# Reshaping a minibinder against TsaE, change by change

The target, tRNA threonylcarbamoyladenosine biosynthesis protein TsaE from candidate-phyla bacteria: MEKYITNNNKETQSIGENFAQEILATKLQKNAVVLALSGDLGAGKTTFLQGFAKGLGIEEVVNSPTFIIMKKFEIKKSDFKFFYHFDLYRLENQTDVEFLDLAEIISDPKNIVAVEWPEKIKKIMPENVISITFKHLEPASAKGSGETGENKRELTISK

The starting 81-residue minibinder: EPLFSEAELEAAAESLGRRGLRRFRRRLRRFRSSTSSSSSAERRRRFRRFFRRFLRDFRDEGEVILNAPFYRAALDYAAAL

Predicted complex (target, then binder):
Amino acid sequence: MEKYITNNNKETQSIGENFAQEILATKLQKNAVVLALSGDLGAGKTTFLQGFAKGLGIEEVVNSPTFIIMKKFEIKKSDFKFFYHFDLYRLENQTDVEFLDLAEIISDPKNIVAVEWPEKIKKIMPENVISITFKHLEPASAKGSGETGENKRELTISK
Amino acid sequence: EPLFSEAELEAAAESLGRRGLRRFRRRLRRFRSSTSSSSSAERRRRFRRFFRRFLRDFRDEGEVILNAPFYRAALDYAAAL
Repeated sequence: MEKYITNNNKETQSIGENFAQEILATKLQKNAVVLALSGDLGAGKTTFLQGFAKGLGIEEVVNSPTFIIMKKFEIKKSDFKFFYHFDLYRLENQTDVEFLDLAEIISDPKNIVAVEWPEKIKKIMPENVISITFKHLEPASAKGSGETGENKRELTISK
Repeated sequence: EPLFSEAELEAAAESLGRRGLRRFRRRLRRFRSSTSSSSSAERRRRFRRFFRRFLRDFRDEGEVILNAPFYRAALDYAAAL
């Protein structure tokens, strides 16, 4: 379990970028690498994924407006082949995800899969899911530190 | 209101782009024609299989985006069958 405190979006993006590079250096497993991203809106999930996608070599801007459920990107020059970004915010429960074929996507070791709002698919998560929890830290006490304080985030990565 | 729900589904399918929309409309019409005498339970089962396969084919075309309004409309259509 690793914890990070970040002061701005660039720091959060850097953590994502470094983590993607760490994953790319690993051998393929029996299933996809799955990131389960938990936290409130604005807690840094999309910012982390922007850096993560950059670290995978993906040039398209990753955004997660709540009206997009899935994006699929190609990963180049790697044993990993595709990055899937799921944002399940607008789905109510596990039965709502039935048509996404998540189990098939997760079963393919060449995929890297990031899921926002993962509590909606708990039953199909693999045993080796990587959980990343995002918290927006209290802004009031940080404002006096000479930093932009109100942008502090805590990221916890559990393997 | 099956007809109204289908119109909403087709309108939402515009997010698939011109080729995706045309393909979806054709397959949906085929689905409707082939299940016109089926029970509601059978139509729901066959729609779910049809839509899952359609999304798999759409996903396999490369880099893709799936919008929530279209997906939600398909869930609602399936529930109303």

The target site combined an exposed strand (I69 to F73), a hydrophobic patch around F99, and acidic neighbours D96, E98, D101 and E104. Binder residues 64 to 66 paired with the strand, while binder helices 3 and 4 flanked F99 and offered arginines to the acids. None of these binders was made or tested; all structures and binding effects are predictions.

## Candidate 1

D60F/G62A/I65F/L66D in the binder was expected to lower affinity sharply. No reliable complex emerged. Binder L66 had rested against target M70 within the strand pairing, where burying an aspartate would probably be costly.

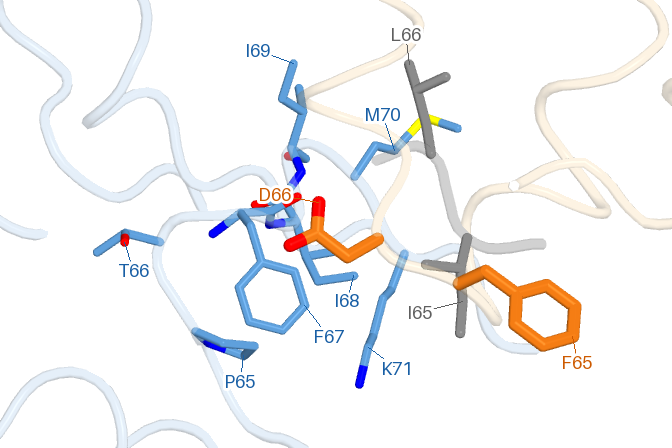
L66D and I65F overlaid on the baseline pose near target I68, M70 and K71, with old side chains gray, new ones orange and target residues blue. Throughout, dashed lines are the polar contacts of just the one model drawn; the text follows the consensus of the predictions, so the two can differ.

## Candidate 2

For predicted binding, R56Y/L66Y/N67S/Y71F was highly detrimental. The binder could not be placed with confidence. Possible causes included losing R56's salt bridges to target D101 and E104, and crowding target M70 with tyrosine.

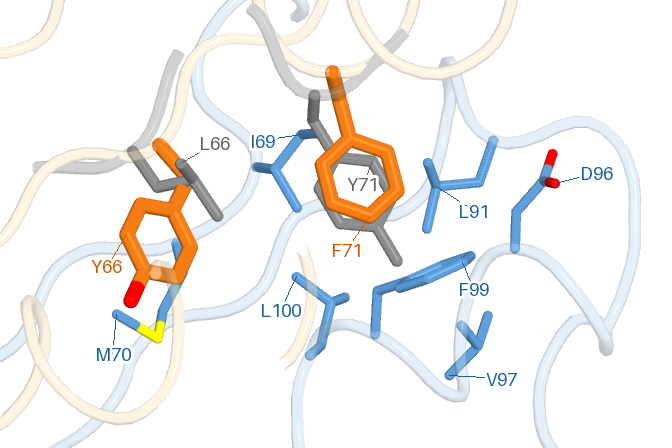
Y71F and L66Y near target I69, M70 and F99.

## Candidate 3

Against the baseline, still the starting design, L55R/V64L/L66R/L75S ranked far lower for predicted binding. Its placement was uncertain. Leucines that had touched target F99 and M70 became charged or polar, probably weakening hydrophobic packing.

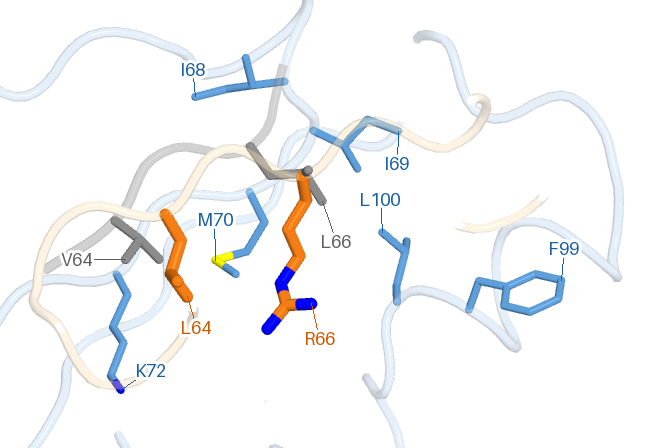
L66R and V64L near target M70 and K72.

## Candidate 4

E63Q/V64L/A68G/Y71F was expected to lower affinity. Binder G68 kept the backbone hydrogen bond to target F67 but lost alanine's packing against F67, I69 and R90. Binder F71 lacked tyrosine's hydrogen bonds to the target backbone at D96 and F99. Either loss could have contributed.

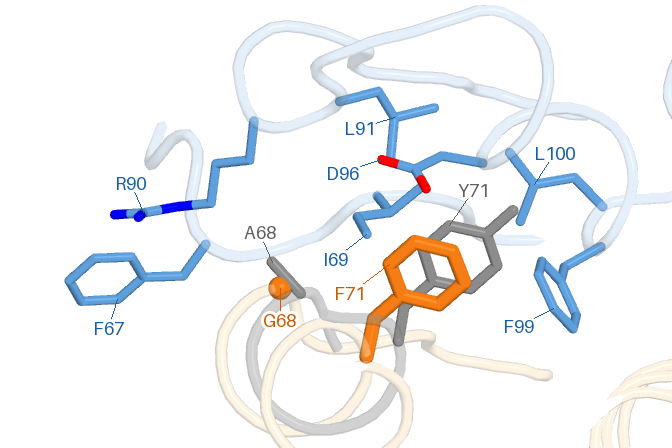
Y71F and A68G near target F67, I69 and D96.

## Candidate 5

As far as modelled binding went, F51P/R56Q/V64Q/Y71F was strongly detrimental. No dependable pose resulted. Proline removed an aromatic ring that had touched target F99 and may also have distorted binder helix 3.

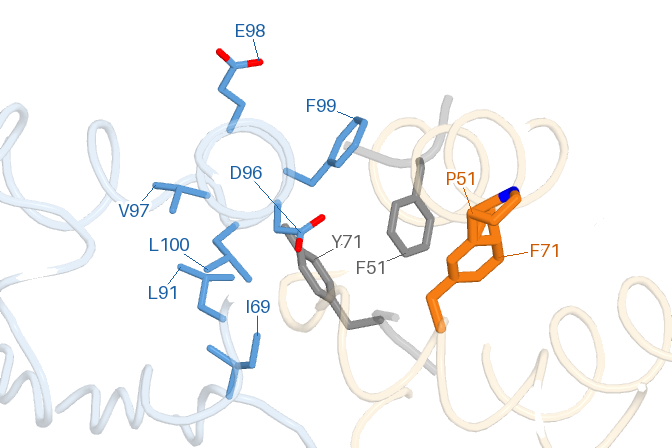
Y71F and F51P around target F99.

## Candidate 6

Compared with the baseline, R56I/E63S/V64E/L75I ranked lower for predicted binding. Binder I56 touched target D101 but could not form arginine's salt bridges. Binder E64 preserved the backbone bond to target K72 while bringing negative charge near target E60, suggesting an electrostatic penalty.

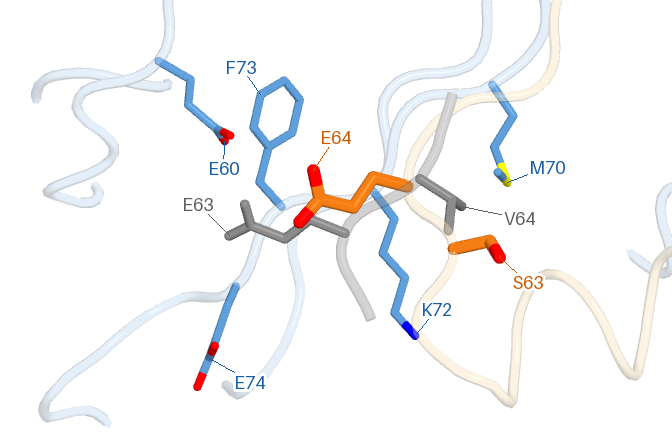
V64E and E63S near target E60, K72 and E74.

## Candidate 7

F51I alone was expected to reduce affinity greatly. No convincing complex remained. Binder F51 had leaned on target F99, and isoleucine is also hydrophobic, so the ring's shape or reach apparently mattered.

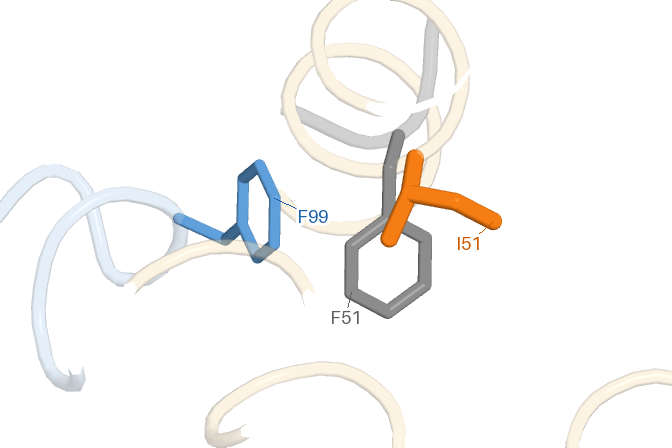
F51I overlaid on the baseline pose beside target F99.

## Candidate 8

For predicted binding, I65T was beneficial, and this variant became the baseline. Threonine kept contact with target I68 but lost isoleucine's contact with target K71, while binder R52 gained a salt bridge to target E98. Threonine favors strands, as isoleucine does, and its polarity may have suited a partly exposed position.

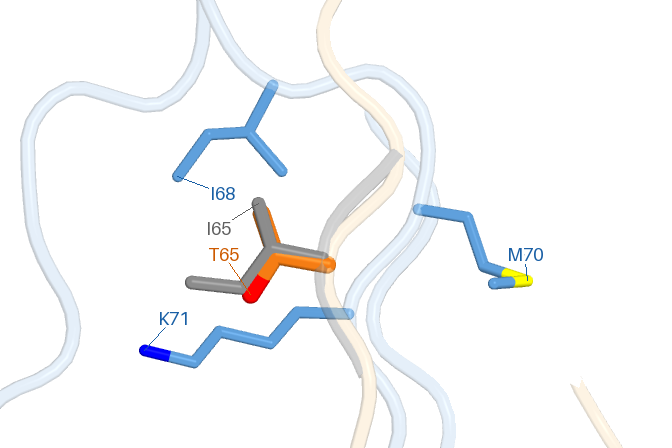
I65T near target I68 and K71.

## Candidate 9

Against the new baseline, R59D/L66Y/N67I/A68L ranked far lower for computed binding. Its binding mode was unresolved. Binder R59 had formed a salt bridge with target D101, which aspartate would probably repel, and larger residues at 66 and 68 may have fitted poorly.

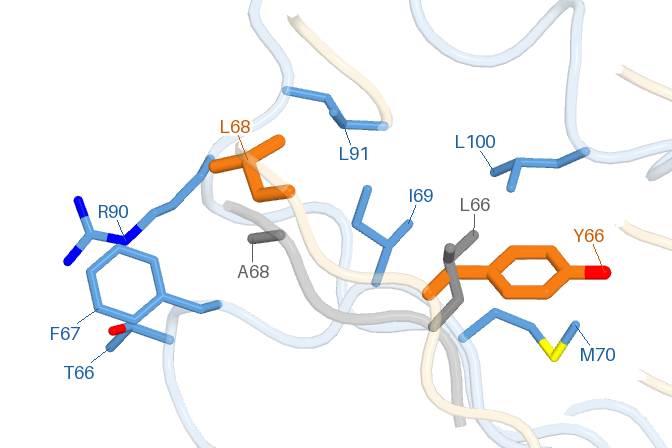
L66Y and A68L near target F67, I69 and M70.

## Candidate 10

R48M/T65W/Y71W/R72Q was expected to weaken binding severely. No trustworthy pose emerged. Methionine could not preserve binder R48's salt bridge to target E98, and tryptophan at 71 may have overfilled the space between target I69, L91 and F99.

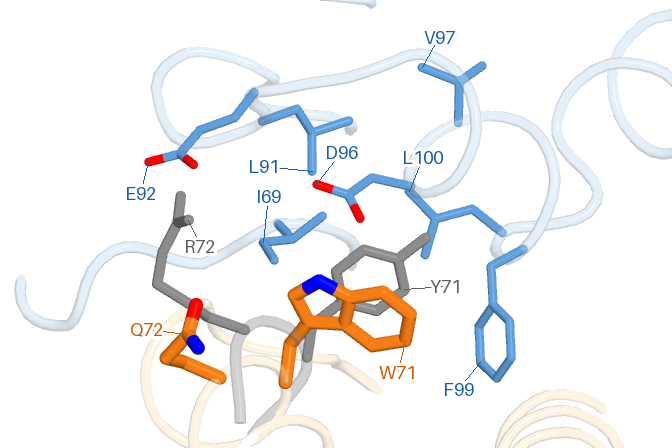
Y71W and R72Q near target L91, E92 and F99.

## Candidate 11

In terms of predicted affinity, F51Y/R56L/R59I/L75Q was very detrimental. The complex was poorly defined. Binder positions 51 and 75 had both touched target F99, so adding polar groups there plausibly hurt, as might losing binder R59's charge near target D101.

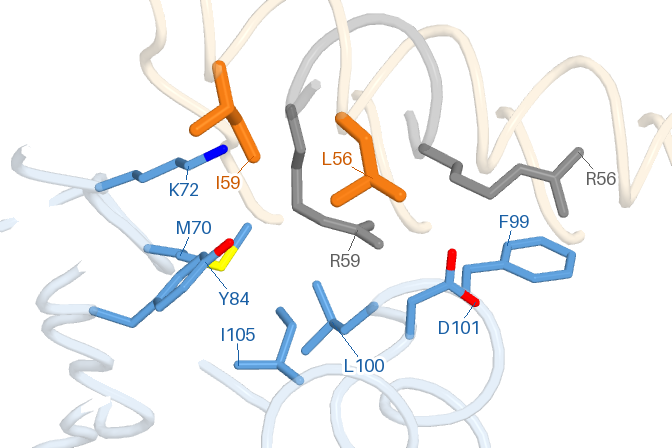
R59I and R56L near target M70, D101 and I105.

## Candidate 12

Benchmarked against the baseline, R48L/E63P/A74V/A78N ranked higher for predicted binding, and all four changes were carried forward. Binder V74 and N78 reached target F99, which the alanines had not, and binder F47 joined them as L55 lost that contact. Binder L48 gave up a salt bridge but still touched target E98 and F99. Proline at 63 removed a negative charge near target E60 and E74. Fuller packing and reduced repulsion may both have helped.

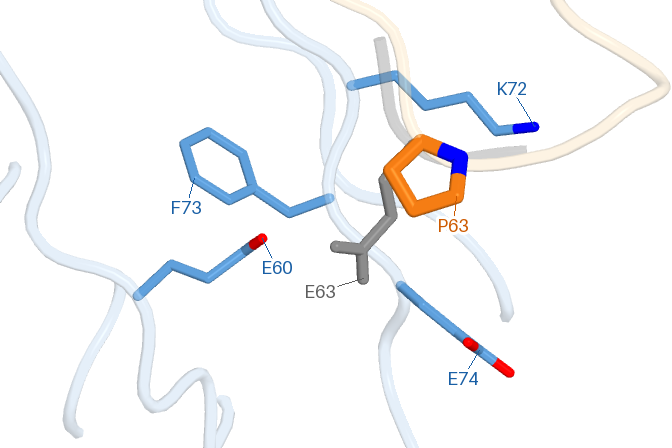
E63P near target E60, F73 and E74.

## Candidate 13

L48A/F51L/L66M/R72L was expected to lower affinity steeply. The strand pairing survived, but binder positions 47, 48 and 51 all lost contact with target F99, and position 72 lost its salt bridge to target D96. Backbone pairing apparently could not compensate for those losses.

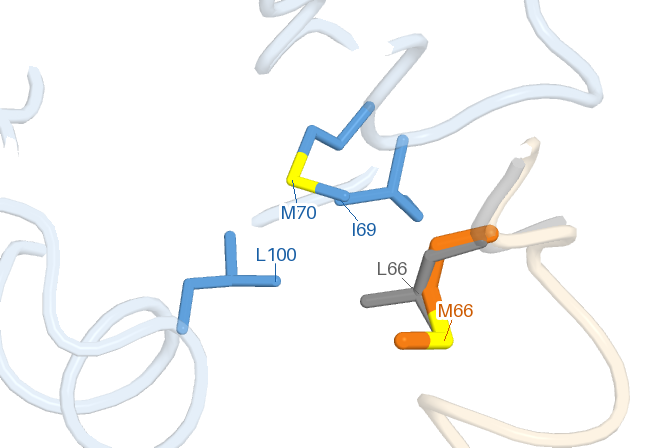
L66M near target I69, M70 and L100.

## Candidate 14

For modelled binding, L55Y/R59P/Y71Q/V74I was deeply detrimental. The binder found no reliable placement. Glutamine removed the ring that had nestled against target I69, F99 and L100, while proline could not reproduce binder R59's bonds to target Y84 and E104. Both were plausible causes.

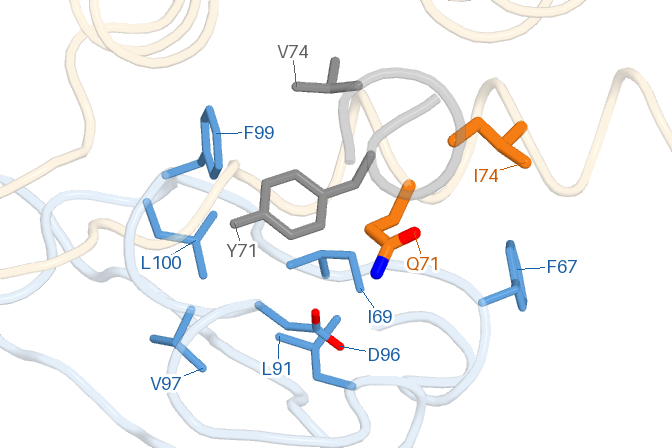
Y71Q and V74I overlaid on the baseline pose near target I69 and F99.

## Candidate 15

Relative to the baseline, V64A/L66T/A68L/Y71F ranked far lower for predicted binding. The strand's hydrogen bonds persisted, but binder T66 lost packing against target I69, F71 lacked the hydrogen bond to target D96, and R59 lost its bonds to target Y84 and E104. These differences did not fully explain so large a drop.

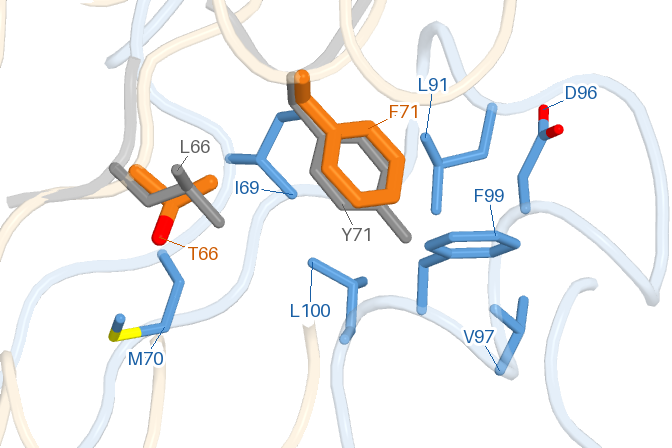
Y71F and L66T near target I69, M70 and D96.

## Candidate 16

L48M/L55K/L66F/N67V was expected to cut affinity drastically. No clear binding mode emerged. Lysine introduced charge where binder L55 had touched target L100, and phenylalanine may have been too bulky against target I69 and M70.

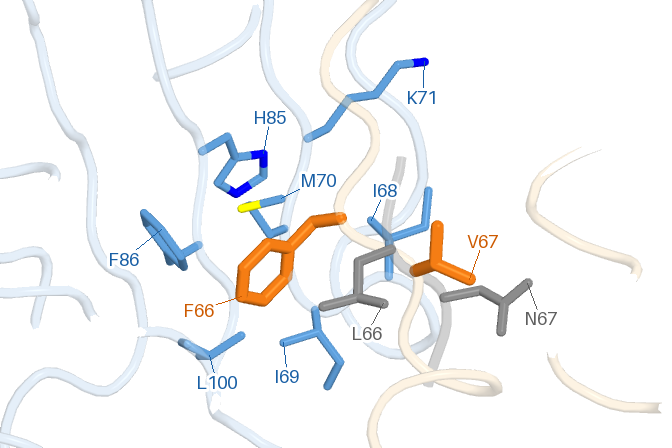
L66F and N67V overlaid on the baseline pose near target I68, I69 and M70.

## Candidate 17

As far as predicted binding went, L16V/S34A/F58E/Y71F was beneficial, and this variant became the baseline. Binder E58 gained a hydrogen bond, involving backbone, with target K72, whereas F58 had made no steady contact. Binder F71 stayed against target I69, D96, F99 and L100 without tyrosine's hydrogen bond, and binder R72 lost its salt bridge to D96. Positions 16 and 34 made no lasting target contact. The tyrosine hydroxyl therefore seemed dispensable here, although no single change could be credited with the gain.

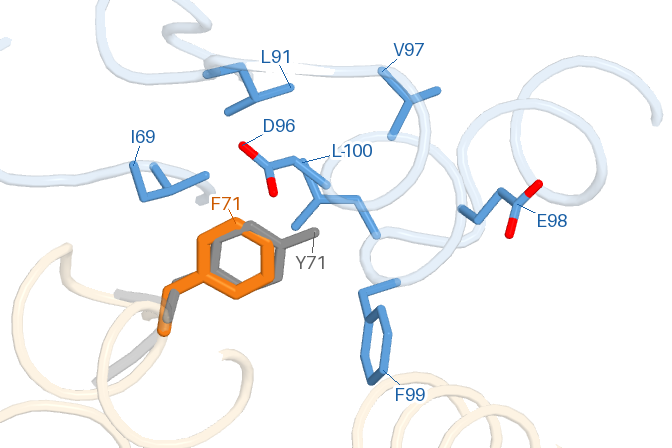
Y71F near target I69, D96, F99 and L100.

## Candidate 18

Against that baseline, L48K/L55M/L66E/L75Y ranked far lower for computed binding. Its pose was unreliable. Charged residues replaced leucines that had touched target F99, I69 and M70, probably making those surfaces harder to bury.

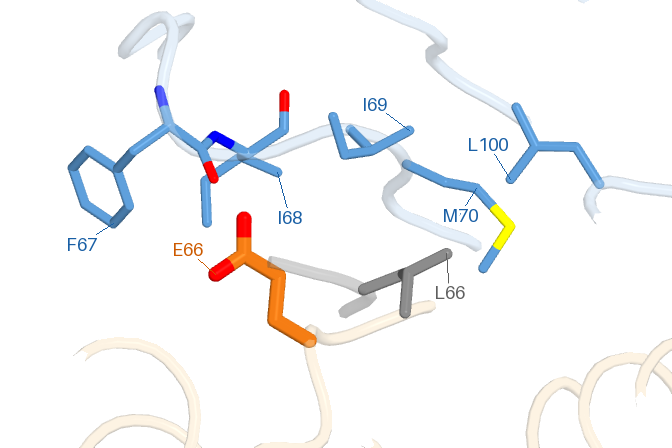
L66E overlaid on the baseline pose near target I69 and M70.

## The resulting design

The best design overall was candidate 17: EPLFSEAELEAAAESVGRRGLRRFRRRLRRFRSATSSSSSAERRRRFLRFFRRFLRDERDEGPVTLNAPFFRAVLDYNAAL

It carried L16V/S34A/R48L/F58E/E63P/I65T/Y71F/A74V/A78N, ranked far above the starting design for predicted binding, and had a confidently modelled interface.

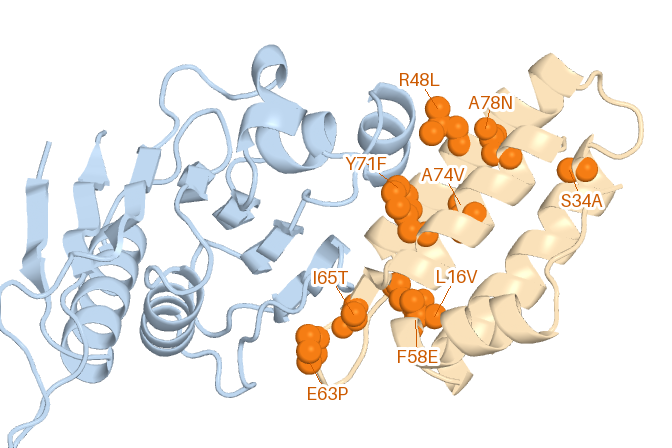
The final complex, with the target pale blue, the binder pale orange and side chains that differ from the start as orange spheres.

## What this target wants from a binder

The predictions favored a largely hydrophobic enclosure around target F99, formed by binder F47, L48, F51, F71, V74, L75 and N78. Phenylalanine at 51 had the clearest support, since isoleucine alone there caused a large predicted loss. Position 71 accepted tyrosine or phenylalanine, whereas candidates with tryptophan or glutamine fared poorly.

They also favored backbone pairing from binder V64, L66 and A68 to the target stretch from F67 to K72, with threonine at 65, leucine at 66 and alanine at 68. Every candidate replacing L66 fell far behind, though each also carried other changes.

Around this core, the favored designs kept binder R52 and R56 near target D101, R72 near target D96 or E92, and arginine at 59. The predictions argued, mostly through combined changes, against acids at binder positions 63 and 64 near target E60, charge or extra bulk at 66, and thinning the packing around target F99.